# A nanobody against lamprey calmodulin-like protein 5

A histidine, one residue from the end of the chain, marks the edge of this site on calmodulin-like protein 5 from lampreys (Petromyzontidae). Its ring offers both a flat face and hydrogen bonds, beside helices rich in nonpolar side chains. Every structure and outcome here is computed, and none is measured.

Target sequence, possibly a single domain: MAQKTKEETLLDLFKAIDTDNSGTLTAKEILAVLNNPNLKSPKKHTLKEVEALVASIDTSGDGKVDFKEFLQVFKSHM

Starting nanobody: QVQLVESGGGLVQAGGTLKLSCAASGSISIILLEAWYRQAPGKQRELVASIVMFLVESYADSVKGRFTISKDNAENTLYLRMNSLKPEDTAVYYCKAVSYSNGKLVDYWGQGTQVTVSS

This is the structural model for those sequences.
Amino acid sequence: MAQKTKEETLLDLFKAIDTDNSGTLTAKEILAVLNNPNLKSPKKHTLKEVEALVASIDTSGDGKVDFKEFLQVFKSHM
Amino acid sequence: QVQLVESGGGLVQAGGTLKLSCAASGSISIILLEAWYRQAPGKQRELVASIVMFLVESYADSVKGRFTISKDNAENTLYLRMNSLKPEDTAVYYCKAVSYSNGKLVDYWGQGTQVTVSS
Repeated sequence: MAQKTKEETLLDLFKAIDTDNSGTLTAKEILAVLNNPNLKSPKKHTLKEVEALVASIDTSGDGKVDFKEFLQVFKSHM
Repeated sequence: QVQLVESGGGLVQAGGTLKLSCAASGSISIILLEAWYRQAPGKQRELVASIVMFLVESYADSVKGRFTISKDNAENTLYLRMNSLKPEDTAVYYCKAVSYSNGKLVDYWGQGTQVTVSS
């Protein structure tokens, strides 16, 4: 299997979260990933918590996360 | 805040197996990234394996097919199962989590656990 770069891996993840193919991630889309019952987490996150996260990384101020913002989060912290 | 504690390191002969654990404790937060890094003497710390947002696993080329990252979300514990160990896997292994805490993204690091693979 050919090796993917970190950026290509993150793009695949972004597209998987962006279920309506809008090119941006909403807090609801991110929340659905975090609260997926298959994760078997003992706690559920709230939409307000995820809206706060989105606001912290959303440099455009539109309440959504584009891929550039998404990628920057992980590049800054990997 | 989150505290990370690694365990499971030790001395093993080449070809052997170890399973590292990283127990997380502290306040509830949104976890975006969980990873294992390692640092051998005289080398830069390197990413070994990661899970992004509980979905996408990634591995360094040097460990693909030998190491498996996994997470037990109920126990909030990250694992690294290391098979077919080689002397070049000798390093201090660190777990890392990136989370959204107190209005910002924060990196948390464990203190590390030594893995030594004898020839």

Numbering runs sequentially along each chain, without an antibody scheme. Each round edits the baseline, the best nanobody so far, in its binding loops, CDR1 to CDR3.

## The nonpolar helices and their rim

Round 1 changes phenylalanine 54 to proline in CDR2 and valine 98 to isoleucine in CDR3. Phe54 rests on the target's Leu34 and Leu39, and Val98 on its His77. Predicted affinity is lower than the baseline's. Ile98 keeps His77, but Pro54 loses Leu34. Proline may constrain the loop unfavorably, though neither edit is tested alone.

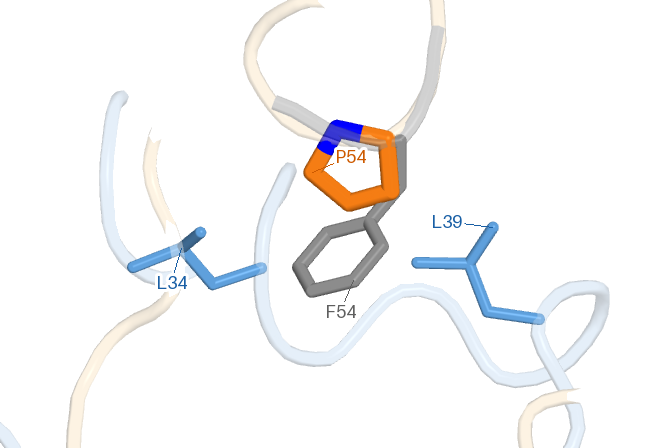
Phenylalanine 54 (gray) to proline (orange), with target Leu34 and Leu39 in blue. Only one of the repeated predictions is pictured each time, with dashes for its possible hydrogen bonds; the text follows the consensus of the predictions, so the two can differ.

Round 2 changes leucine 105 to phenylalanine in CDR3, where it meets target Val73 and His77. The computed change in binding is negligible, so leucine stays. The ring also reaches target Leu53 and Ile57, which suggests spare room that brings little reward when filled this way.

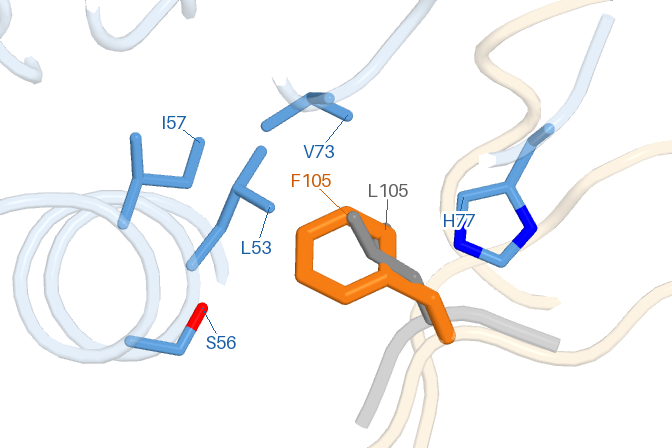
Leucine 105 to phenylalanine, with target Leu53, Ile57, Val73 and His77.

Round 3 changes valine 56 to isoleucine in CDR2 and glycine 103 to proline in CDR3. Val56 lies against target Thr9 and Leu13, while Gly103 grazes target Ser56. The variant is predicted to bind more weakly than the baseline. Both positions keep their partners, so local contacts do not explain the result, although the binder's Phe54 parts from target Leu34.

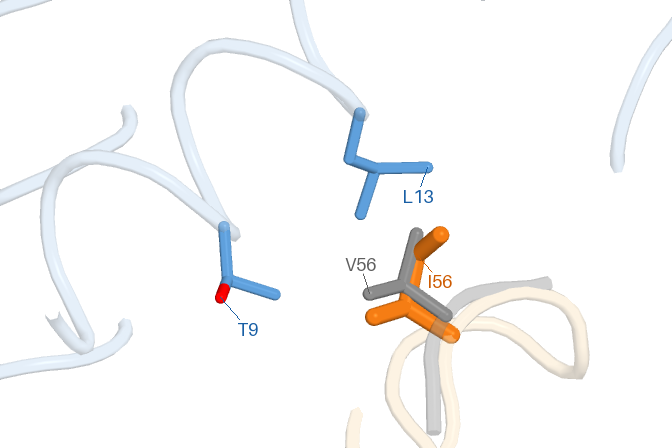
Valine 56 to isoleucine, with target Thr9 and Leu13.

Round 4 changes isoleucine 30 to threonine in CDR1. Ile30 occupies a pocket formed by target Leu34, His45, Glu49, Val50 and Leu53. Introduce this edit and predicted binding declines. The pose shifts, with Thr30 touching target Leu39 and hydrogen bonding to Ser41 and His45. These polar bonds probably cannot repay the loss of nonpolar burial.

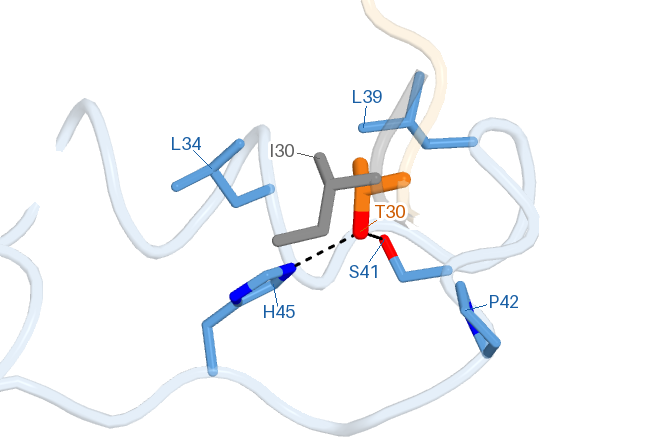
Isoleucine 30 to threonine, with the old binder laid onto the new pose near target Leu34, Leu39, Ser41 and His45.

Round 5 changes tyrosine 100 to phenylalanine and leucine 105 to proline, both in CDR3. Tyr100 covers target Ala52, Leu53 and Ser56 and hydrogen bonds to the Ala52 backbone, while Leu105 meets Val73 and His77. Modelled engagement is comparable to the baseline's, and neither edit is kept. Phe100 covers the same surface without the bond, and Pro105 retains only His77. The tyrosine hydroxyl appears dispensable, at least in this pairing.

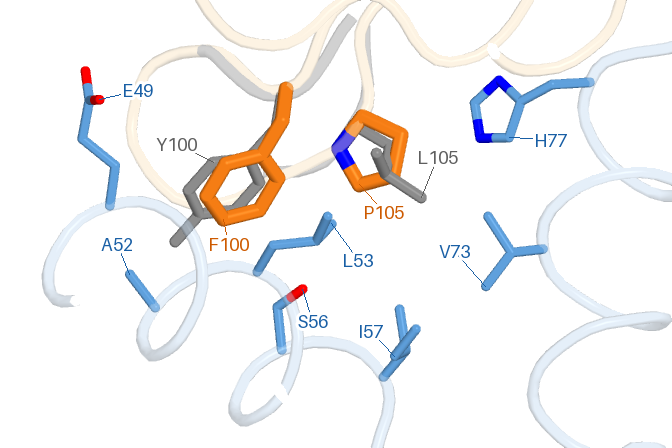
Tyrosine 100 to phenylalanine and leucine 105 to proline, with target Ala52, Leu53, Ser56, Val73 and His77.

## CDR1 and the target's C-terminal end

Round 6 changes serine 29 to glycine in CDR1, where the serine only brushes target His45. Predicted affinity is higher, and Gly29 enters the baseline. It makes only glancing contact with target Lys43 and His45, which does not explain the gain. Glycine's backbone freedom may help the loop seat its neighbor, Ile30.

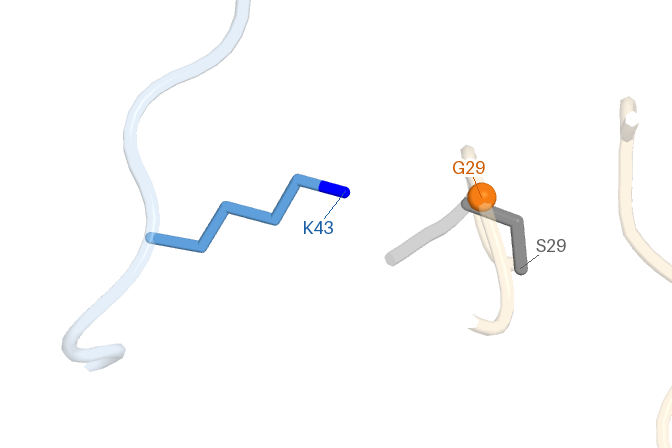
Serine 29 to glycine, with target Lys43.

Round 7 changes leucine 33 to methionine in CDR1. In the new baseline, Leu33 leans on target Phe74 and Met78. Essentially no change in binding is computed, and the baseline stands. Methionine has the same partners, as seems reasonable for a nonpolar chain of similar volume.

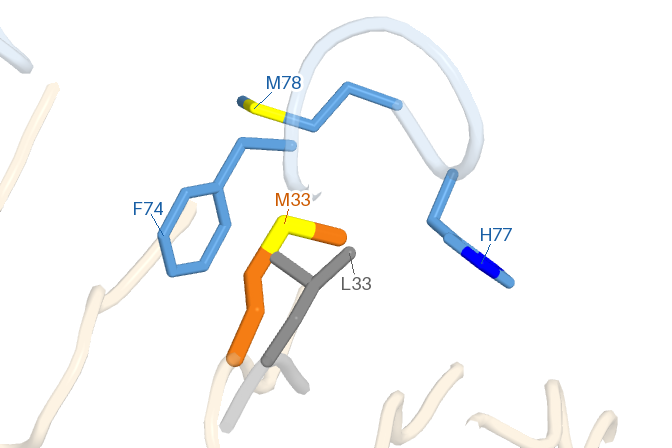
Leucine 33 to methionine, with target Phe74, His77 and Met78.

Round 8 changes valine 98 to leucine, against target His77. Variant and baseline are expected to bind about equally, so valine stays. Leu98 keeps His77 while its surroundings rearrange: the binder's Lys96 loses its hydrogen bond to the His77 backbone, and its Leu47 and Val52 reach target Met78. The gains and losses may cancel.

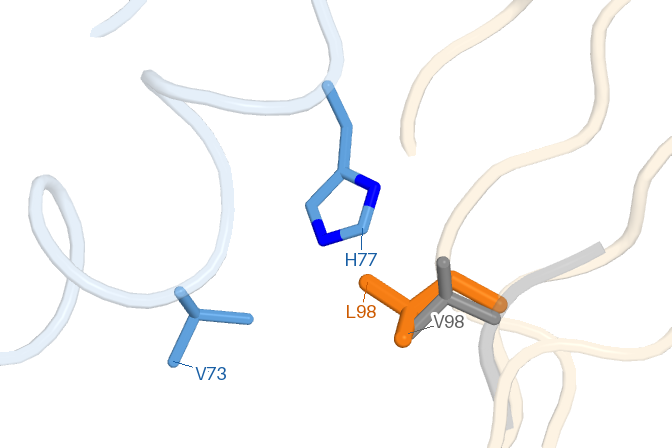
Valine 98 to leucine, with target Val73 and His77.

## CDR2 and the surface around target Leu13

Round 9 changes isoleucine 30 to methionine and, in CDR2, leucine 55 to serine. Ile30 fills its pocket, and Leu55 touches target Leu13. Make both edits and there is no clear shift in predicted binding, so neither is retained. Met30 preserves the pocket contacts, suggesting that a flexible nonpolar chain can serve there. Ser55 only skims target Leu13 and Val33, a loss perhaps offset as the binder's Met53 reaches Val33 and Leu34.

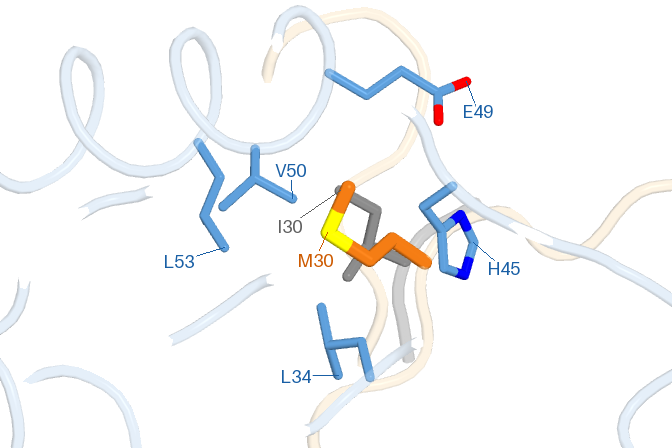
Isoleucine 30 to methionine, with target Leu34, His45, Glu49, Val50 and Leu53.

Round 10 changes leucine 55 to arginine and leucine 105 to isoleucine. The first leucine touches target Leu13, the second Val73 and His77. Modelled engagement improves on the baseline, and both edits are carried forward. Arg55 adds target Val33, probably through the hydrocarbon part of its chain, and Ile105 adds target Leu53. Either or both could account for the gain.

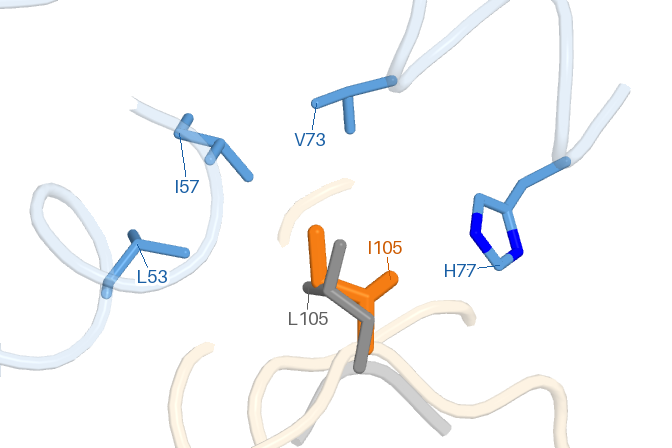
Leucine 105 to isoleucine, with target Leu53, Ile57, Val73 and His77.

Round 11 changes valine 52 to leucine and phenylalanine 54 to glycine, both in CDR2. Val52 sits among target Leu10, Leu13 and Phe74, and Phe54 spans Leu34 and Leu39. Predicted affinity is similar, leaving the baseline unchanged. Leu52 contacts Leu10 and Phe74, while Gly54 scarcely reaches Leu39. Either the ring contributes little or the leucine compensates for its removal.

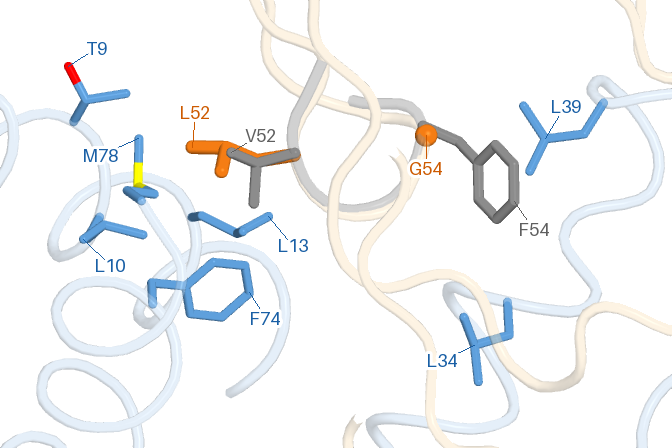
Valine 52 to leucine and phenylalanine 54 to glycine, with target Leu10, Leu13, Leu34, Leu39 and Phe74.

Round 12 changes leucine 33 to methionine, valine 52 to leucine and arginine 55 to isoleucine. On the target, Leu33 meets Phe74 and Met78; Val52 meets Leu10, Leu13 and Phe74; and Arg55 meets Leu13 and Val33. The computed change in binding is an increase, and all three edits join the baseline. Met33 keeps Met78, Leu52 keeps Leu13 and Phe74, and Ile55 adds target Ala16 to the arginine's partners. Isoleucine plausibly suits this nonpolar patch better than a charged residue does. Met33 alone made little difference earlier, but the contributions here cannot be separated.

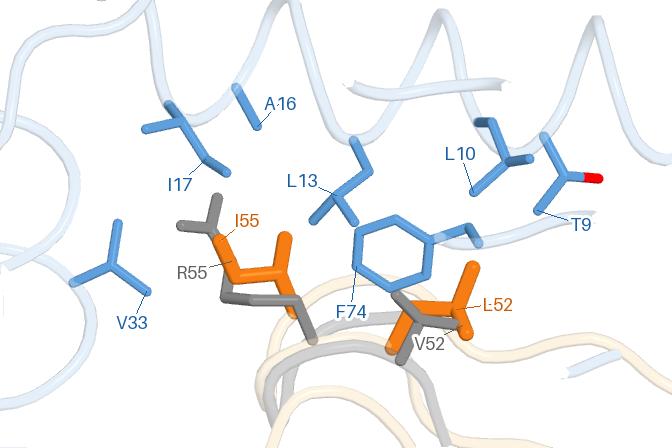
Valine 52 to leucine and arginine 55 to isoleucine, with target Leu10, Leu13, Ala16, Val33 and Phe74.

## Along the target's C-terminal helix

Round 13 changes valine 98 to leucine and isoleucine 105 to proline. Both old residues touch target His77, and Ile105 also touches Val73. The variant is predicted to bind about as well as the baseline and is set aside. Both new residues hold His77, but Val73 is released, as is a hydrogen bond from the binder's Tyr37 to the target's Met78 backbone. Those contacts seem to matter little here.

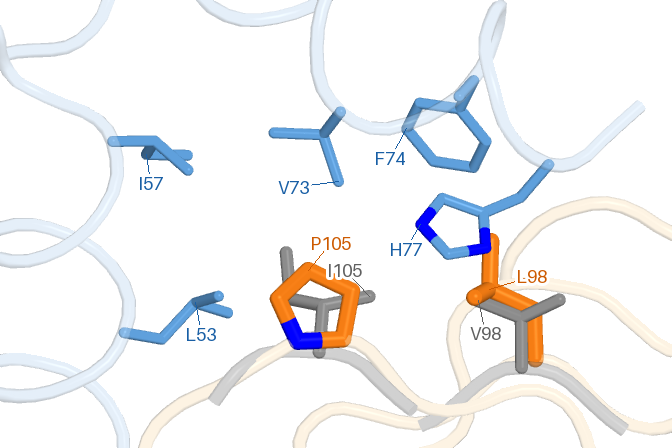
Isoleucine 105 to proline and valine 98 to leucine, with target Val73 and His77.

Round 14 changes glycine 29 to asparagine, valine 98 to glutamate and tyrosine 100 to arginine. Gly29 brushes target Lys43 and His45, Val98 rests on His77, and Tyr100 covers Ala52, Leu53 and Ser56. Introduce these together and the result is a large decline in predicted binding. The variant cannot be placed reliably, so its contacts are unknown. Burying new charges may be costly, as may losing the glycine.

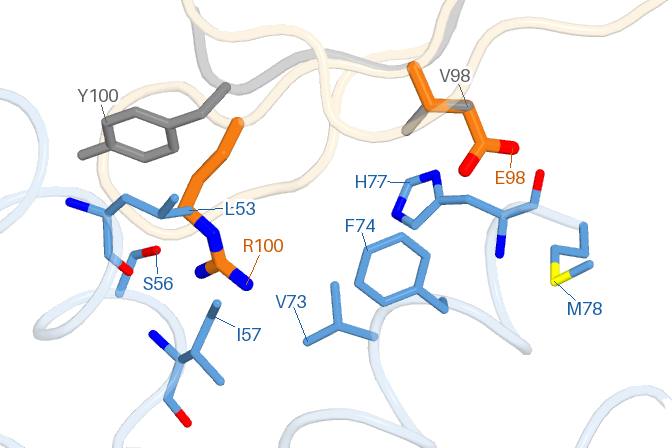
Tyrosine 100 to arginine and valine 98 to glutamate, laid onto the earlier design's pose near target Leu53, Ser56 and His77.

Round 15 changes leucine 52 to alanine and isoleucine 105 to glycine. Leu52 bridges target Leu13 and Phe74, and Ile105 bridges Val73 and His77. Modelled engagement is greatly reduced relative to the baseline. The alanine only grazes Leu13, and the glycine hardly reaches His77. Stripping nonpolar bulk from both loops probably leaves gaps, though each edit's share is unknown.

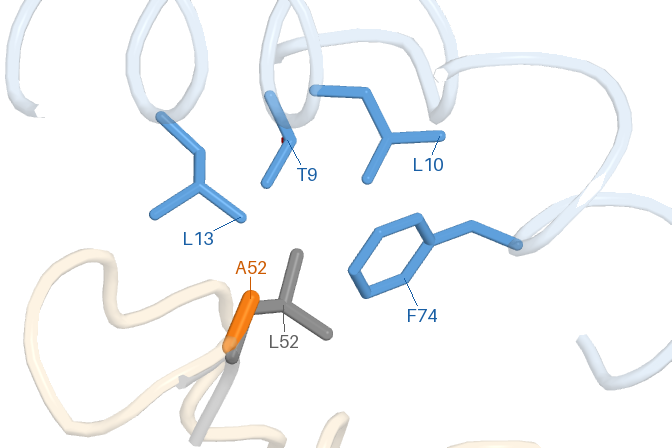
Leucine 52 to alanine, with target Leu10, Leu13 and Phe74.

## The pockets near target Val50 and Ile17

Round 16 changes isoleucine 30 to tyrosine, in the pocket lined by target Leu34, His45, Glu49, Val50 and Leu53. Predicted affinity is far lower than the baseline's. Tyr30 touches His45 and hydrogen bonds to Glu49 but loses the nonpolar lining. Its rigid, polar-tipped ring probably fits poorly inside. As with threonine, a new hydrogen bond appears a poor trade for burial.

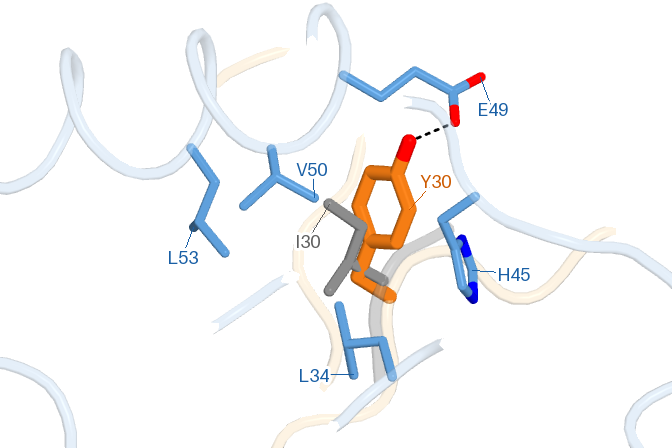
Isoleucine 30 to tyrosine, with target Leu34, His45, Glu49, Val50 and Leu53.

Round 17 changes methionine 53 to arginine in CDR2. Met53 nestles among target Leu13, Ile17 and Phe74. The computed change in binding is a large decrease. Arg53 leaves those partners and contacts target Leu34 instead, probably because the nonpolar hollow offers nothing to stabilize its charge.

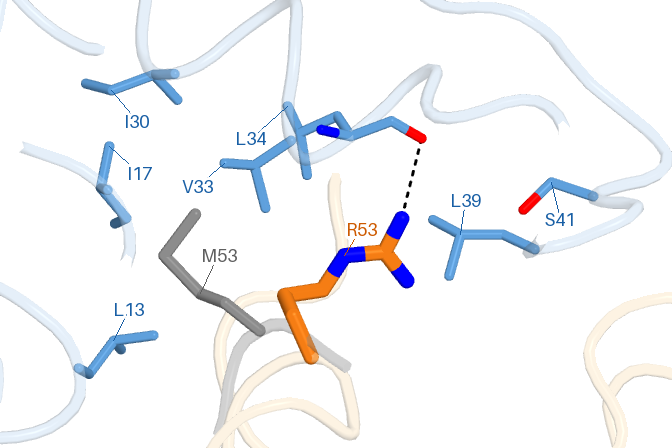
Methionine 53 to arginine, with target Leu13, Ile17 and Leu34.

## The helix face at target Ala52 and Ser56

Round 18 changes tyrosine 100 to isoleucine. The tyrosine lies across target Ala52, Leu53 and Ser56 and bonds to the Ala52 backbone. The variant is expected to bind far more weakly than the baseline. Ile100 retains only Leu53, suggesting that a short, branched chain cannot span this face.

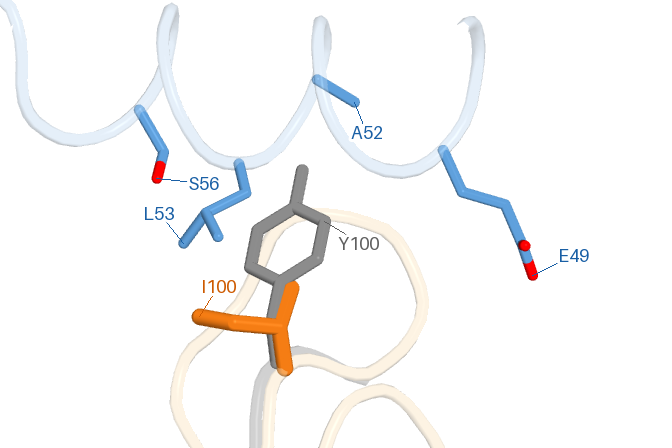
Tyrosine 100 to isoleucine, with target Ala52, Leu53 and Ser56.

Round 19 changes tyrosine 100 to leucine, starting from the same contacts. Make this edit and predicted binding falls steeply. Leu100 reaches target Ala52 and Leu53 but loses Ser56 and the hydrogen bond. Since phenylalanine was tolerated without that bond in round 5, the missing aromatic ring is the likelier cause.

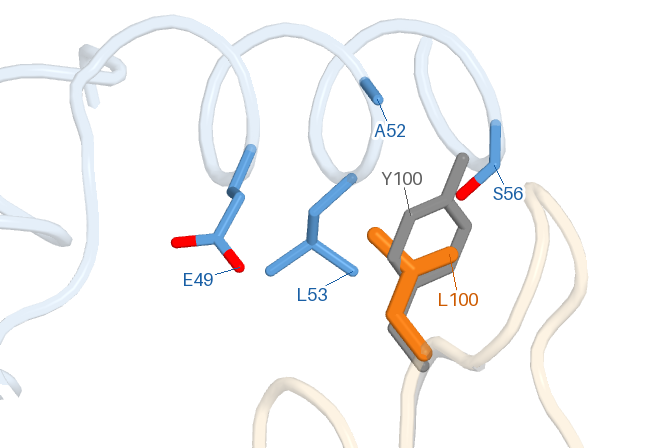
Tyrosine 100 to leucine, with target Ala52, Leu53 and Ser56.

## The interface as a whole

The best design is the baseline set in round 12, which is predicted to bind far better than the starting nanobody and has a confidently modelled interface. It carries serine 29 to glycine, leucine 33 to methionine, valine 52 to leucine, leucine 55 to isoleucine and leucine 105 to isoleucine.

Final nanobody: QVQLVESGGGLVQAGGTLKLSCAASGSIGIILMEAWYRQAPGKQRELVASILMFIVESYADSVKGRFTISKDNAENTLYLRMNSLKPEDTAVYYCKAVSYSNGKIVDYWGQGTQVTVSS

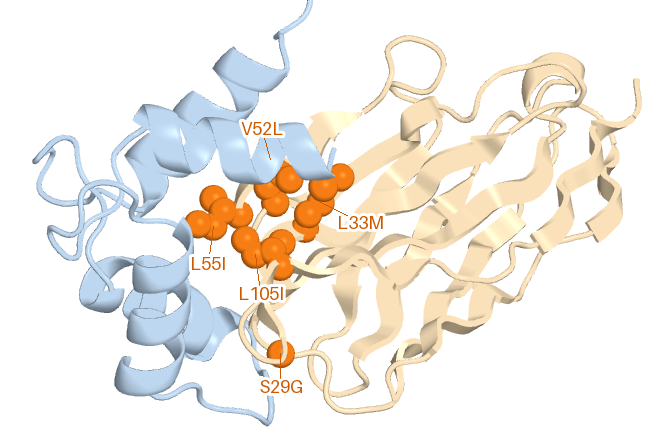
The final complex, with the target pale blue, the binder pale orange and side chains that differ from the start as orange spheres.

The predictions favor a binder anchored by well-fitted nonpolar side chains at positions 30, 53 and 100. Position 30 suits isoleucine, or apparently methionine, against target Leu34, Val50 and Leu53. Position 53 suits methionine among target Leu13, Ile17 and Phe74. Position 100 calls for an aromatic ring across target Ala52, Leu53 and Ser56.

Around these anchors, the predictions favor glycine at binder position 29 and, on the evidence of combined edits, aliphatic chains at 52, 55 and 105. Positions 33, 98 and 105 tolerate some nonpolar variation near target His77, which the binder's Lys96 and Asp107 hold by hydrogen bonds. The models argue against threonine or tyrosine at 30, arginine at 53, aliphatic replacements at 100, and shrinking 52 and 105 together. With less certainty, they also discourage proline at 54 or 103 and charges at 98 and 100.